# Reading an Antibody Interface on the Ada DNA Repair Metal-Binding Domain

The target is the Ada DNA repair metal-binding domain-containing protein from Hyphomicrobiales.

Target sequence (its residues carry no prefix below): MSKSPANLHRALDEAACWQAVQTRDKTADGQFWYGVRTTGVFCRPHCPSRPARRENVTFHATRAEAIEAGYRPCKRCKPDDERR

Starting antibody Fv, with heavy-chain residues marked H: and light-chain residues L:, each chain numbered sequentially: VH: QVQLPESGPRLVKPSETLSLTCSVSGESINTVRKYWTWIRQHPGKGLEWIGNIAVSGNAVYSPSLKTRLTISIDTSKNQFYLRLNSATAADTAVYYCARETWNYGSGSTYWDTLDVWGQGTTVTVSS VL: DIVMTQSPLSLPVTPGEPASISCRSSQSLQDSDGNSYLDWYLQKPGQSPQLLIYLASNRASGVPDRFSGSGSGTYFTLKISRVEAEDVGVYYCMQNLELPYTFGQGTKVEIK

The predicted pose of the binder on its target:
Amino acid sequence: MSKSPANLHRALDEAACWQAVQTRDKTADGQFWYGVRTTGVFCRPHCPSRPARRENVTFHATRAEAIEAGYRPCKRCKPDDERR
Amino acid sequence: QVQLPESGPRLVKPSETLSLTCSVSGESINTVRKYWTWIRQHPGKGLEWIGNIAVSGNAVYSPSLKTRLTISIDTSKNQFYLRLNSATAADTAVYYCARETWNYGSGSTYWDTLDVWGQGTTVTVSS
Amino acid sequence: DIVMTQSPLSLPVTPGEPASISCRSSQSLQDSDGNSYLDWYLQKPGQSPQLLIYLASNRASGVPDRFSGSGSGTYFTLKISRVEAEDVGVYYCMQNLELPYTFGQGTKVEIK
């Protein structure tokens, strides 16, 4: 039990996160990431890729949390690149 | 050295379930940045990626197969599995398991490679 | 799905001769940094596929320098500068920009 991040991501306001994804809100960048079950990637809130259905989306407070859940970085929005 | 032998019945009747096992040896399947992958090779049609699974249990499937396909993982046995329901002659192929490795390079370059492949097992769907 | 189209599908060669295989994708495989997510695999007779080239132009470990990859976006080329007898087999391009990963039809290289 060396991990505490799982408890942190349950604190995310998922409705607000989903609204940011639907509107591709750049101001949410760095505040959360979202995973897409059908593609196996995690993305920035404003990712230009085709919209996912809500049922296939998970929200993550950190990139490490998304990676532990089995998602890999999206090659289009490069959510693992803080210095772009 | 990592090996990925495939096993399971070589003959499957139409409408039955095609079930295969990939036994991972030489490393633990319980590893981040690895995706445990099934690929098949049809006679005369070449290679088709059909799905993968991360150690978390998150599986991604080819859209053409996802209604019939289940991939699962058992870290205690160091194995992952393929189940394809309602088999037809079109499912006749050589089935490979493969390790997909997530790599990082300089400048935040990220890429995946299918860097270890099993020997392949031929599955025939026929009466 | 991204469709990958190879040409030619059959390539008879003489040892010592150069060989060239092309691969086209139905959409760009390039990211905003200029990386193209295109790999090349060789399947020798009776063997499983093995990785030759990743990210369009990088040779995998242990691959001889007579193999080179080039191209970007939607058009890619694999070249063998001097074909050896051990280079026979089927060559596949594969895009891994997005799932499902998709392969070209394969190019069978054989000694004529």

All structures and outcomes here are computed, not measured: each binding effect is read from a predicted complex and how well its interface scores.

## CDR-L3 near Thr39, Lys75 and Arg76

Trial 1 pairs two substitutions, L:leucine 97 to isoleucine and L:leucine 99 to phenylalanine. Neither leucine does much in the starting design: L:Leu97 grazes Lys75 and Arg76, and L:Leu99 grazes Thr39. The pair is a poorer predicted binder, so the starting design remains the current lead. L:Ile97 still only grazes the same two residues, while L:Phe99 now packs against Thr39 and Arg72. The added contact makes the loss surprising, and the contacts do not explain it.

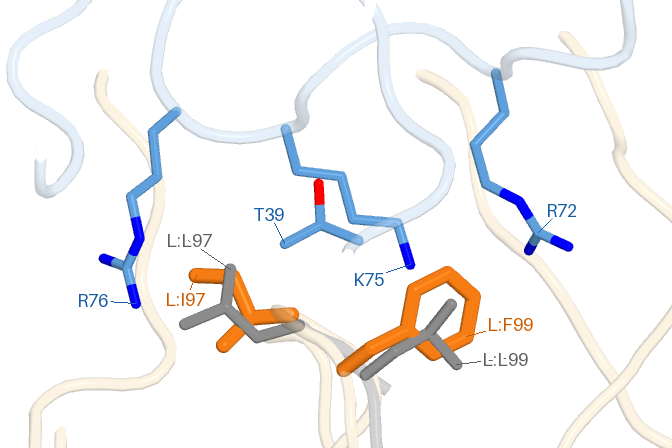
Close-up of L:leucine 99 to phenylalanine and L:leucine 97 to isoleucine near target Thr39, Arg72, Lys75 and Arg76, with old side chains gray, new ones orange and target residues blue. Each close-up shows one of several predicted models, with close polar atoms joined by dashes; the text goes by what most predictions agree on, which may be fewer bonds.

## CDR-H2 at Glu68 and Ala69, CDR-L1 at Lys78

In trial 2 the substitutions are H:serine 56 to arginine and L:aspartate 31 to leucine. H:Ser56 hydrogen-bonds to the backbone of Ala69 and packs there; L:Asp31 forms a salt bridge with Lys78. Predicted affinity hardly moves, and the current lead stays. H:Arg56 forms a salt bridge with Glu68, while L:Leu31 leaves Lys78 and rests on Lys75 and Arg76. Perhaps the new charge pair offsets the lost one, but the two effects cannot be separated.

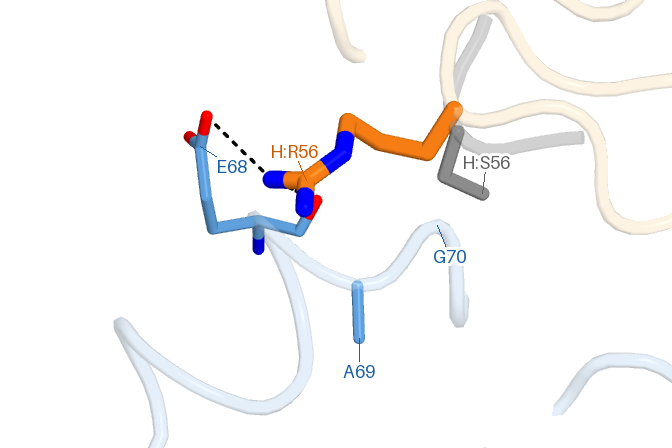
Close-up of H:serine 56 to arginine near target Glu68, Ala69 and Gly70.

Trial 3 makes one substitution, L:aspartate 31 to asparagine, at the residue that pairs with Lys78. It scores far below the current lead, which is kept. The model does not place L:Asn31 reliably, so its new contacts cannot be read. Losing the negative charge beside Lys78 is a likely cost, though leucine loses it too and came out level alongside H:Arg56.

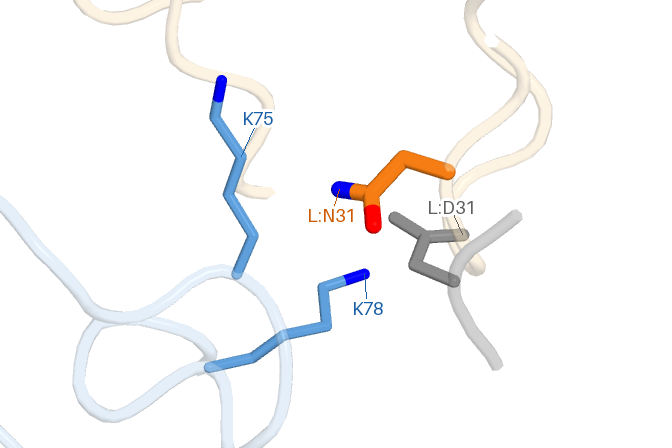
Close-up of L:aspartate 31 to asparagine near target Lys75 and Lys78.

## CDR-H3 and its neighbors in CDR-H2 and the light chain

Trial 4 combines H:tyrosine 110 to asparagine with L:aspartate 33 to proline. H:Tyr110 packs against Pro73 and Lys75; L:Asp33 forms a salt bridge with Lys78 but lies near the like-charged Asp81. The double change is computed to be neutral, and the lead is unchanged. H:Asn110 hydrogen-bonds to Asp80, just as H:Tyr104 gives up its own bond there, and L:Pro33 packs on Lys78. Gains and losses may simply cancel.

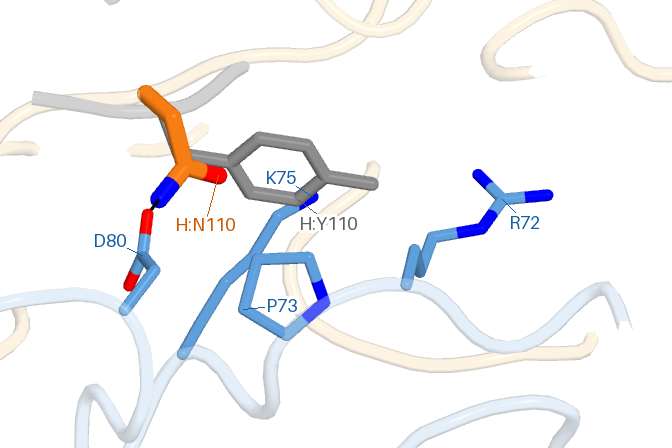
Close-up of H:tyrosine 110 to asparagine near target Arg72, Pro73, Lys75 and Asp80.

Trial 5 shortens two side chains: H:glutamate 100 to aspartate and H:serine 108 to glycine. H:Glu100 holds a salt bridge with Arg72, and H:Ser108 hydrogen-bonds to Asp81. Predicted affinity rises sharply, and this design becomes the current lead. H:Asp100 keeps the salt bridge. H:Gly108 hardly meets the target, but the backbone of H:Gly107 gains a hydrogen bond to Arg83, and H:Trp102 now also packs on Arg72. The smaller side chains may let the loop settle better; which one matters more is open.

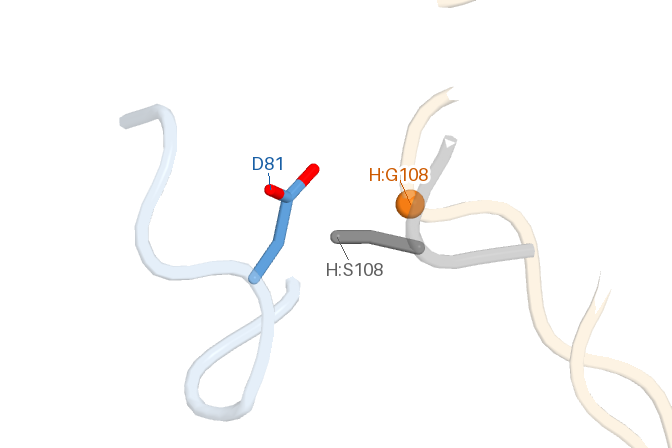
Close-up of H:serine 108 to glycine near target Asp81.

Trial 6 brings H:alanine 54 to arginine and L:aspartate 33 to glutamate. H:Ala54 packs on Gly70, and L:Asp33 now forms salt bridges with both Lys78 and Arg84. Together they are computed to be strongly unfavorable, so the lead from trial 5 stands. H:Arg54 adds a hydrogen bond to the backbone of Gly70, but L:Glu33 trades its two salt bridges for one with Arg83. Another positive charge facing a surface rich in lysine and arginine is a plausible cost, though the pair shares the blame.

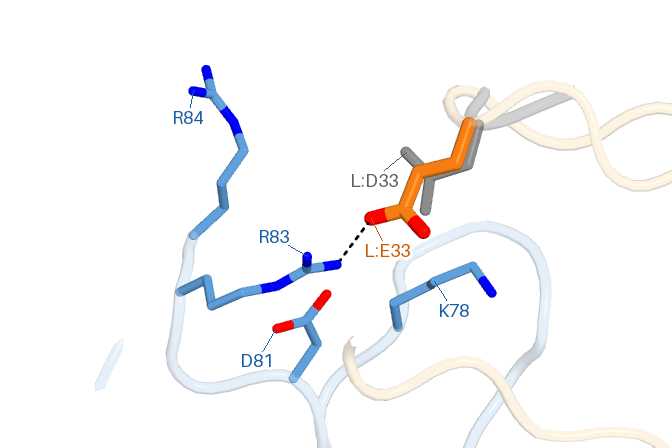
Close-up of L:aspartate 33 to glutamate near target Lys78, Asp81, Arg83 and Arg84.

Trial 7 tests H:tryptophan 102 to tyrosine alone. The tryptophan packs against Ile67, Arg72 and Pro73. The variant scores level with the current lead and is not carried forward. H:Tyr102 keeps only the Pro73 packing but hydrogen-bonds to Asp80, and H:Arg33 moves onto Ile67. The polar contact probably makes up for the lost aromatic surface.

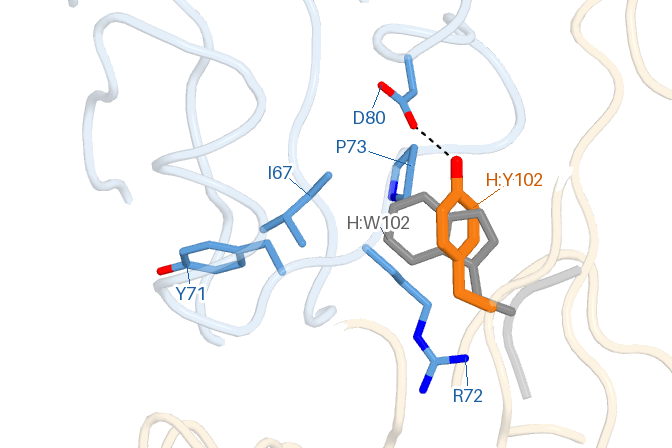
Close-up of H:tryptophan 102 to tyrosine near target Ile67, Tyr71, Arg72, Pro73 and Asp80.

The substitutions in trial 8 are H:tyrosine 104 to phenylalanine and L:leucine 99 to asparagine. H:Tyr104 hydrogen-bonds to Asp80; L:Leu99 only skims Thr39 and Arg72. Predicted affinity falls, and the lead holds. H:Phe104 packs on Asp80 without a hydrogen bond, L:Asn99 gains one to the backbone of Thr39, and H:Asp100 loses its salt bridge with Arg72. Phenylalanine has no hydroxyl to offer the charged Asp80, which may contribute.

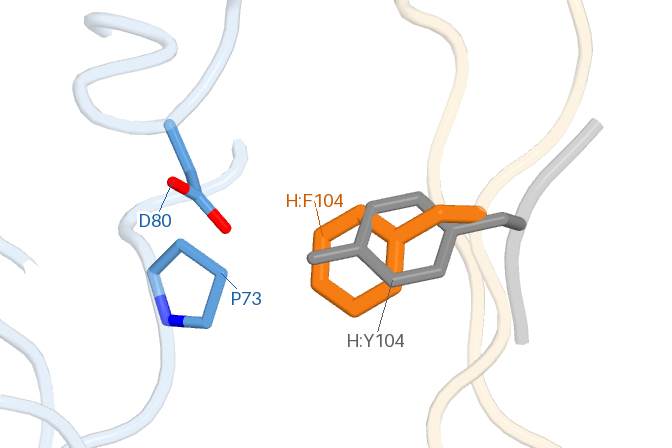
Close-up of H:tyrosine 104 to phenylalanine near target Pro73 and Asp80.

Trial 9 changes L:tyrosine 37 to serine. The tyrosine packs on Lys75 and hydrogen-bonds to Lys78. On its own, this is a poorer predicted binder than the current lead, which stays. L:Ser37 scarcely reaches Lys75. L:Asp31, L:Ser32 and L:Leu97 all gain contacts with that lysine, evidently without compensating. Serine is probably too small to replace the aromatic ring.

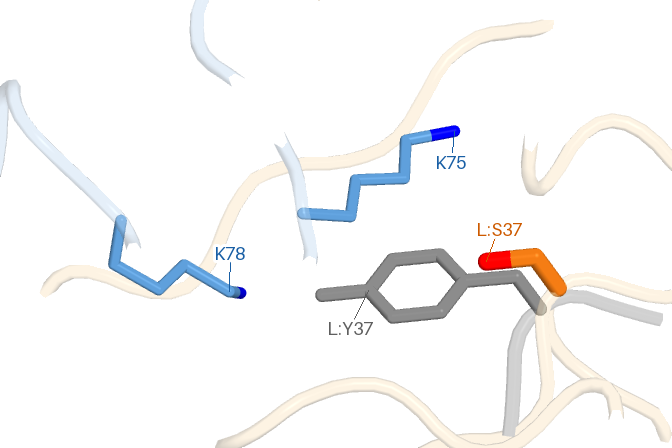
Close-up of L:tyrosine 37 to serine near target Lys75 and Lys78.

Trial 10 sets H:aspartate 100 to glutamate beside H:tryptophan 102 to tyrosine. The aspartate pairs with Arg72; the tryptophan packs on Ile67, Arg72 and Pro73. The combination scores below the current lead and is dropped. H:Glu100 retains the salt bridge, and H:Tyr102 again meets Pro73 and Asp80. Since that tyrosine alone was neutral in the same lead, the loss points to glutamate, whose extra length, not its charge, is the likely problem.

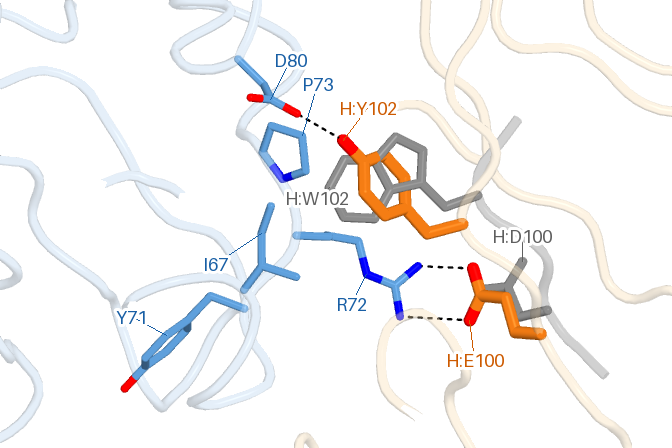
Close-up of H:tryptophan 102 to tyrosine and H:aspartate 100 to glutamate near target Ile67, Tyr71, Arg72, Pro73 and Asp80.

Trial 11 joins H:tyrosine 110 to glutamate and L:tyrosine 37 to glutamine. H:Tyr110 packs on Pro73 and hydrogen-bonds to the backbone of Cys74; L:Tyr37 serves Lys75 and Lys78. The pair is computed to be unfavorable, leaving the lead in place. H:Glu110 sits near Asp80, negative against negative, while L:Gln37 holds Lys75 but loses Lys78. Repulsion at Asp80 is a reasonable suspect, though not an isolated one.

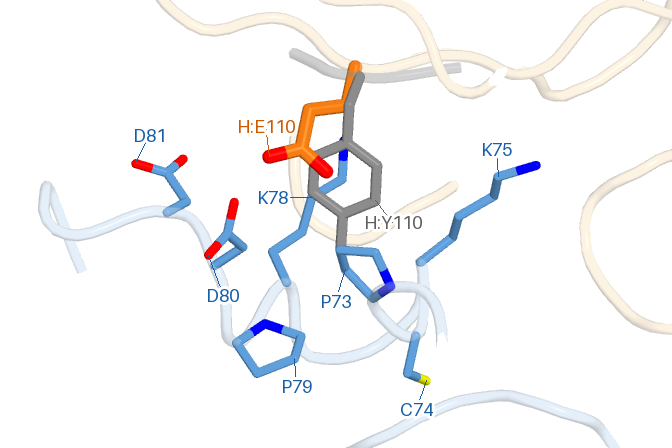
Close-up of H:tyrosine 110 to glutamate near target Pro73, Cys74, Lys75, Lys78, Pro79, Asp80 and Asp81.

## CDR-H1 and CDR-H2 around Glu68, Gly70 and Arg72

Trial 12 replaces H:valine 55 with histidine. The valine has no steady contact with the target. The variant is a better predicted binder and becomes the current lead. H:His55 packs on Glu68 and hydrogen-bonds to its backbone, while H:Val32 and H:Arg33 gain packing on Ile67. A polar ring probably suits this spot better than a small greasy side chain.

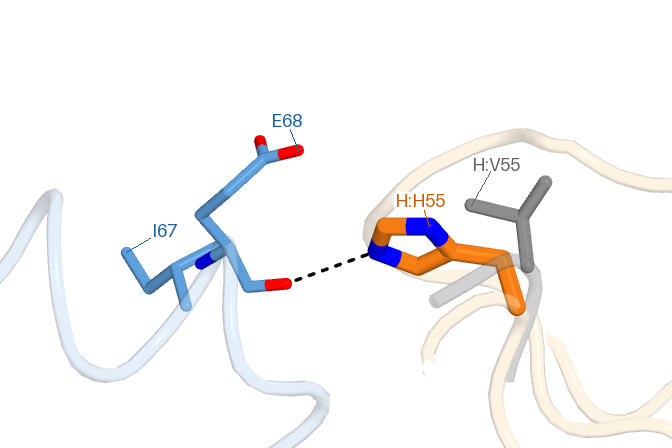
Close-up of H:valine 55 to histidine near target Ile67 and Glu68.

Trial 13 couples H:alanine 54 to valine with H:tyrosine 110 to phenylalanine. The alanine packs on Gly70, the tyrosine on Pro73 and Lys75. Predicted affinity falls steeply, and the lead from trial 12 is retained. Both new side chains keep those contacts, and H:Phe110 adds Asp80. Elsewhere, H:His55 loses its packing on Glu68 and H:Asn52 its hydrogen bond to Arg72. Extra bulk at H:54 may disturb its neighbors, but neither change is isolated.

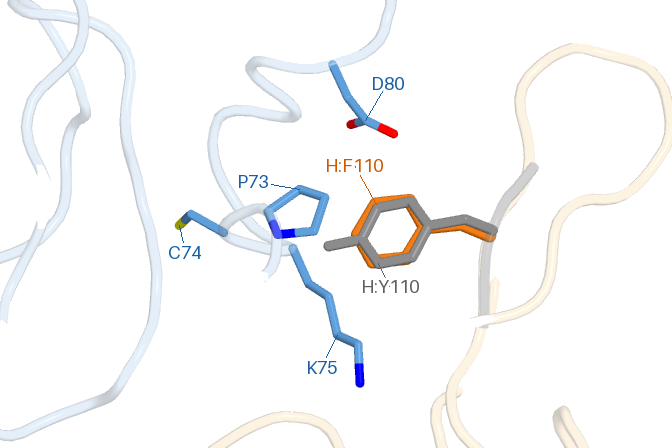
Close-up of H:tyrosine 110 to phenylalanine near target Pro73, Cys74, Lys75 and Asp80.

Trial 14 alters H:tyrosine 35 to histidine and H:histidine 55 to asparagine. H:Tyr35 packs on Arg72 and hydrogen-bonds to the backbone of Tyr71; H:His55 engages Glu68. The result scores below the current lead, which remains. H:His35 still meets Arg72 and bonds to the backbone of Gly70, but H:Asn55 has no steady contact. Losing the histidine's hold on Glu68 fits the drop, in line with trial 12.

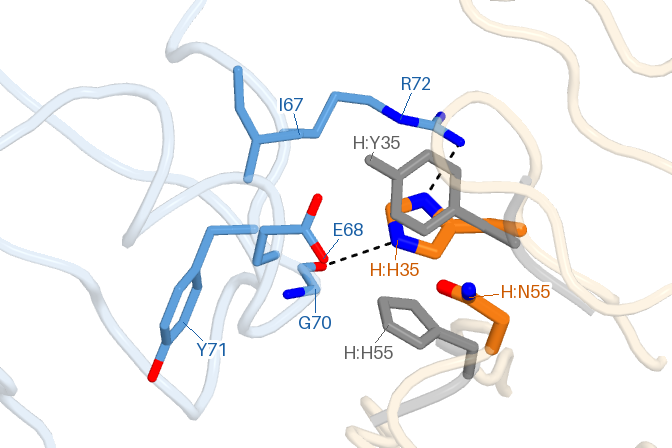
Close-up of H:tyrosine 35 to histidine and H:histidine 55 to asparagine near target Ile67, Glu68, Gly70, Tyr71 and Arg72.

## CDR-H3 with CDR-L1

Trial 15 returns to H:tryptophan 102 to tyrosine, now with L:aspartate 31 to glutamate. The tryptophan covers Ile67, Arg72 and Pro73, and L:Asp31 pairs with Lys78. This is a poorer predicted binder, and the lead does not change. H:Tyr102 again takes up Pro73 and Asp80, whereas L:Glu31 packs on Arg76 and loses its salt bridge. As the tyrosine was neutral in an earlier lead, suspicion falls on the glutamate, without proof.

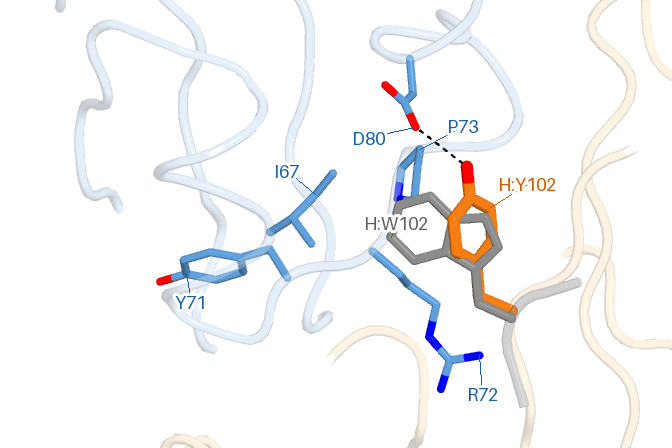
Close-up of H:tryptophan 102 to tyrosine near target Ile67, Tyr71, Arg72, Pro73 and Asp80.

## CDR-H2 and CDR-H1 by Tyr71, the light chain by Arg76

Trial 16 introduces H:asparagine 58 to leucine and L:leucine 97 to phenylalanine. H:Asn58 merely skims Arg37, Ala69, Gly70 and Tyr71; L:Leu97 packs on Arg76. Predicted affinity rises, and the design becomes the current lead. H:Leu58 packs firmly on Arg37, Gly70 and Tyr71, and L:Phe97 covers Lys75 as well as Arg76. More nonpolar surface at both positions is the likely reason, with the shares unknown.

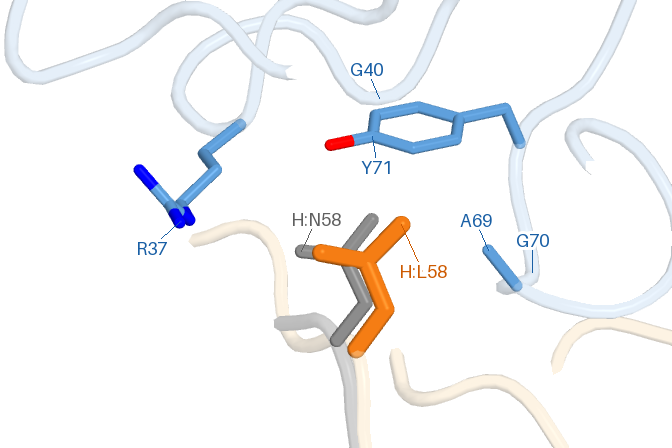
Close-up of H:asparagine 58 to leucine near target Arg37, Gly40, Ala69, Gly70 and Tyr71.

Trial 17 puts H:tyrosine 35 to proline together with H:alanine 54 to threonine. The tyrosine bonds to the backbone of Tyr71 and packs on Arg72; the alanine packs on Gly70. The pair is computed to be unfavorable, so the lead from trial 16 stays. H:Pro35 hardly meets Arg72, while H:Thr54 still packs on Gly70. Proline offers neither the ring nor the hydroxyl of tyrosine, a probable part of the loss.

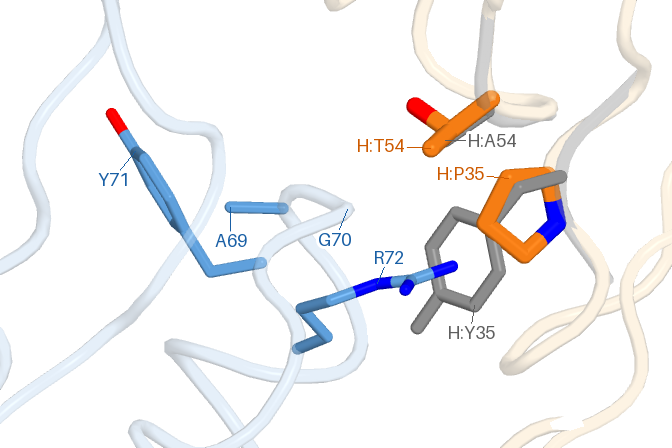
Close-up of H:tyrosine 35 to proline and H:alanine 54 to threonine near target Ala69, Gly70, Tyr71 and Arg72.

Trial 18 places two tryptophans, L:serine 32 to tryptophan and L:phenylalanine 97 to tryptophan. L:Ser32 hydrogen-bonds to Arg84, and L:Phe97 packs on Lys75 and Arg76. The variant scores about even with the current lead, which is kept. L:Trp32 swaps the hydrogen bond for packing on Arg84, and L:Trp97 covers the same two residues as before. One aromatic ring seems to serve there about as well as another.

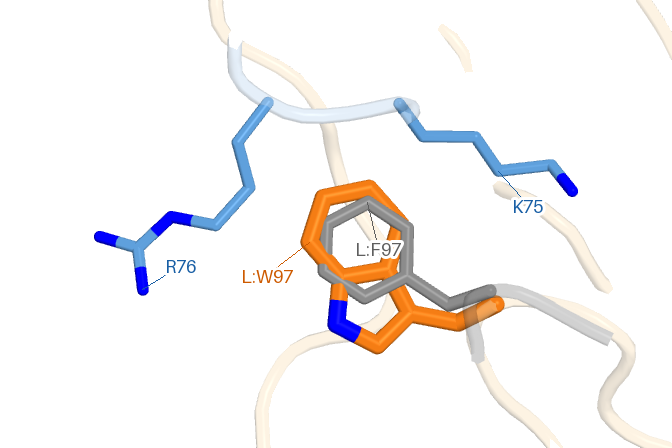
Close-up of L:phenylalanine 97 to tryptophan near target Lys75 and Arg76.

The overall best is therefore the design from trial 16, predicted to bind far better than the start. It carries H:Asp100, H:Gly108, H:His55, H:Leu58 and L:Phe97.

Best design: VH: QVQLPESGPRLVKPSETLSLTCSVSGESINTVRKYWTWIRQHPGKGLEWIGNIAHSGLAVYSPSLKTRLTISIDTSKNQFYLRLNSATAADTAVYYCARDTWNYGSGGTYWDTLDVWGQGTTVTVSS VL: DIVMTQSPLSLPVTPGEPASISCRSSQSLQDSDGNSYLDWYLQKPGQSPQLLIYLASNRASGVPDRFSGSGSGTYFTLKISRVEAEDVGVYYCMQNFELPYTFGQGTKVEIK

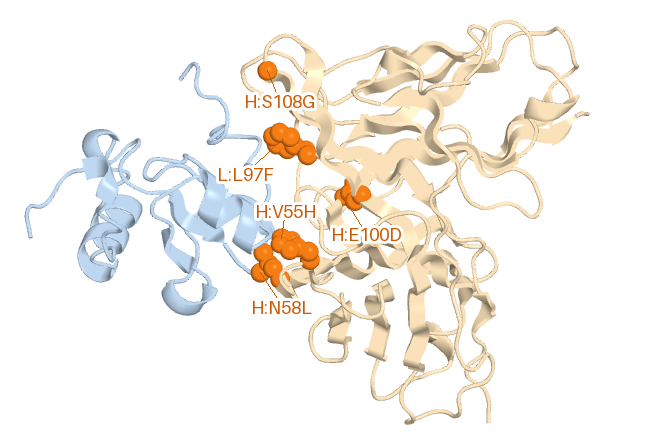
The whole final complex, with the target pale blue, the binder pale orange and the side chains that differ from the start shown as orange spheres.

## What this target wants from a binder

The predictions favor acidic side chains against the target's many lysines and arginines, but of the right length. At H:100, aspartate beats glutamate for Arg72. At L:31, aspartate is the safest partner for Lys78: asparagine fares far worse, glutamate sits in a losing pair, and leucine is tolerated only alongside H:Arg56. Near Asp80, acid looks risky; H:102 accepts tryptophan or tyrosine, and H:Tyr104 looks worth keeping.

Aromatic and nonpolar surface is favored where it can cover the basic side chains. L:Tyr37 matters for Lys75 and Lys78, and L:97 does well with phenylalanine or tryptophan. Leucine at H:58 is promising over Arg37, Gly70 and Tyr71, though it was tested only alongside L:Phe97.

Around Glu68, histidine at H:55 is the clearest single gain. Next to it, H:54 seems best left as alanine, since arginine, valine and threonine all appear in losing pairs. The same caution covers H:Tyr35, where histidine and proline each belong to a losing pair. At H:110, tyrosine is the sensible default: asparagine came out level in a pair, while glutamate and phenylalanine came with losses. Glycine at H:108 belongs to the most favorable pair, but its own share is unknown.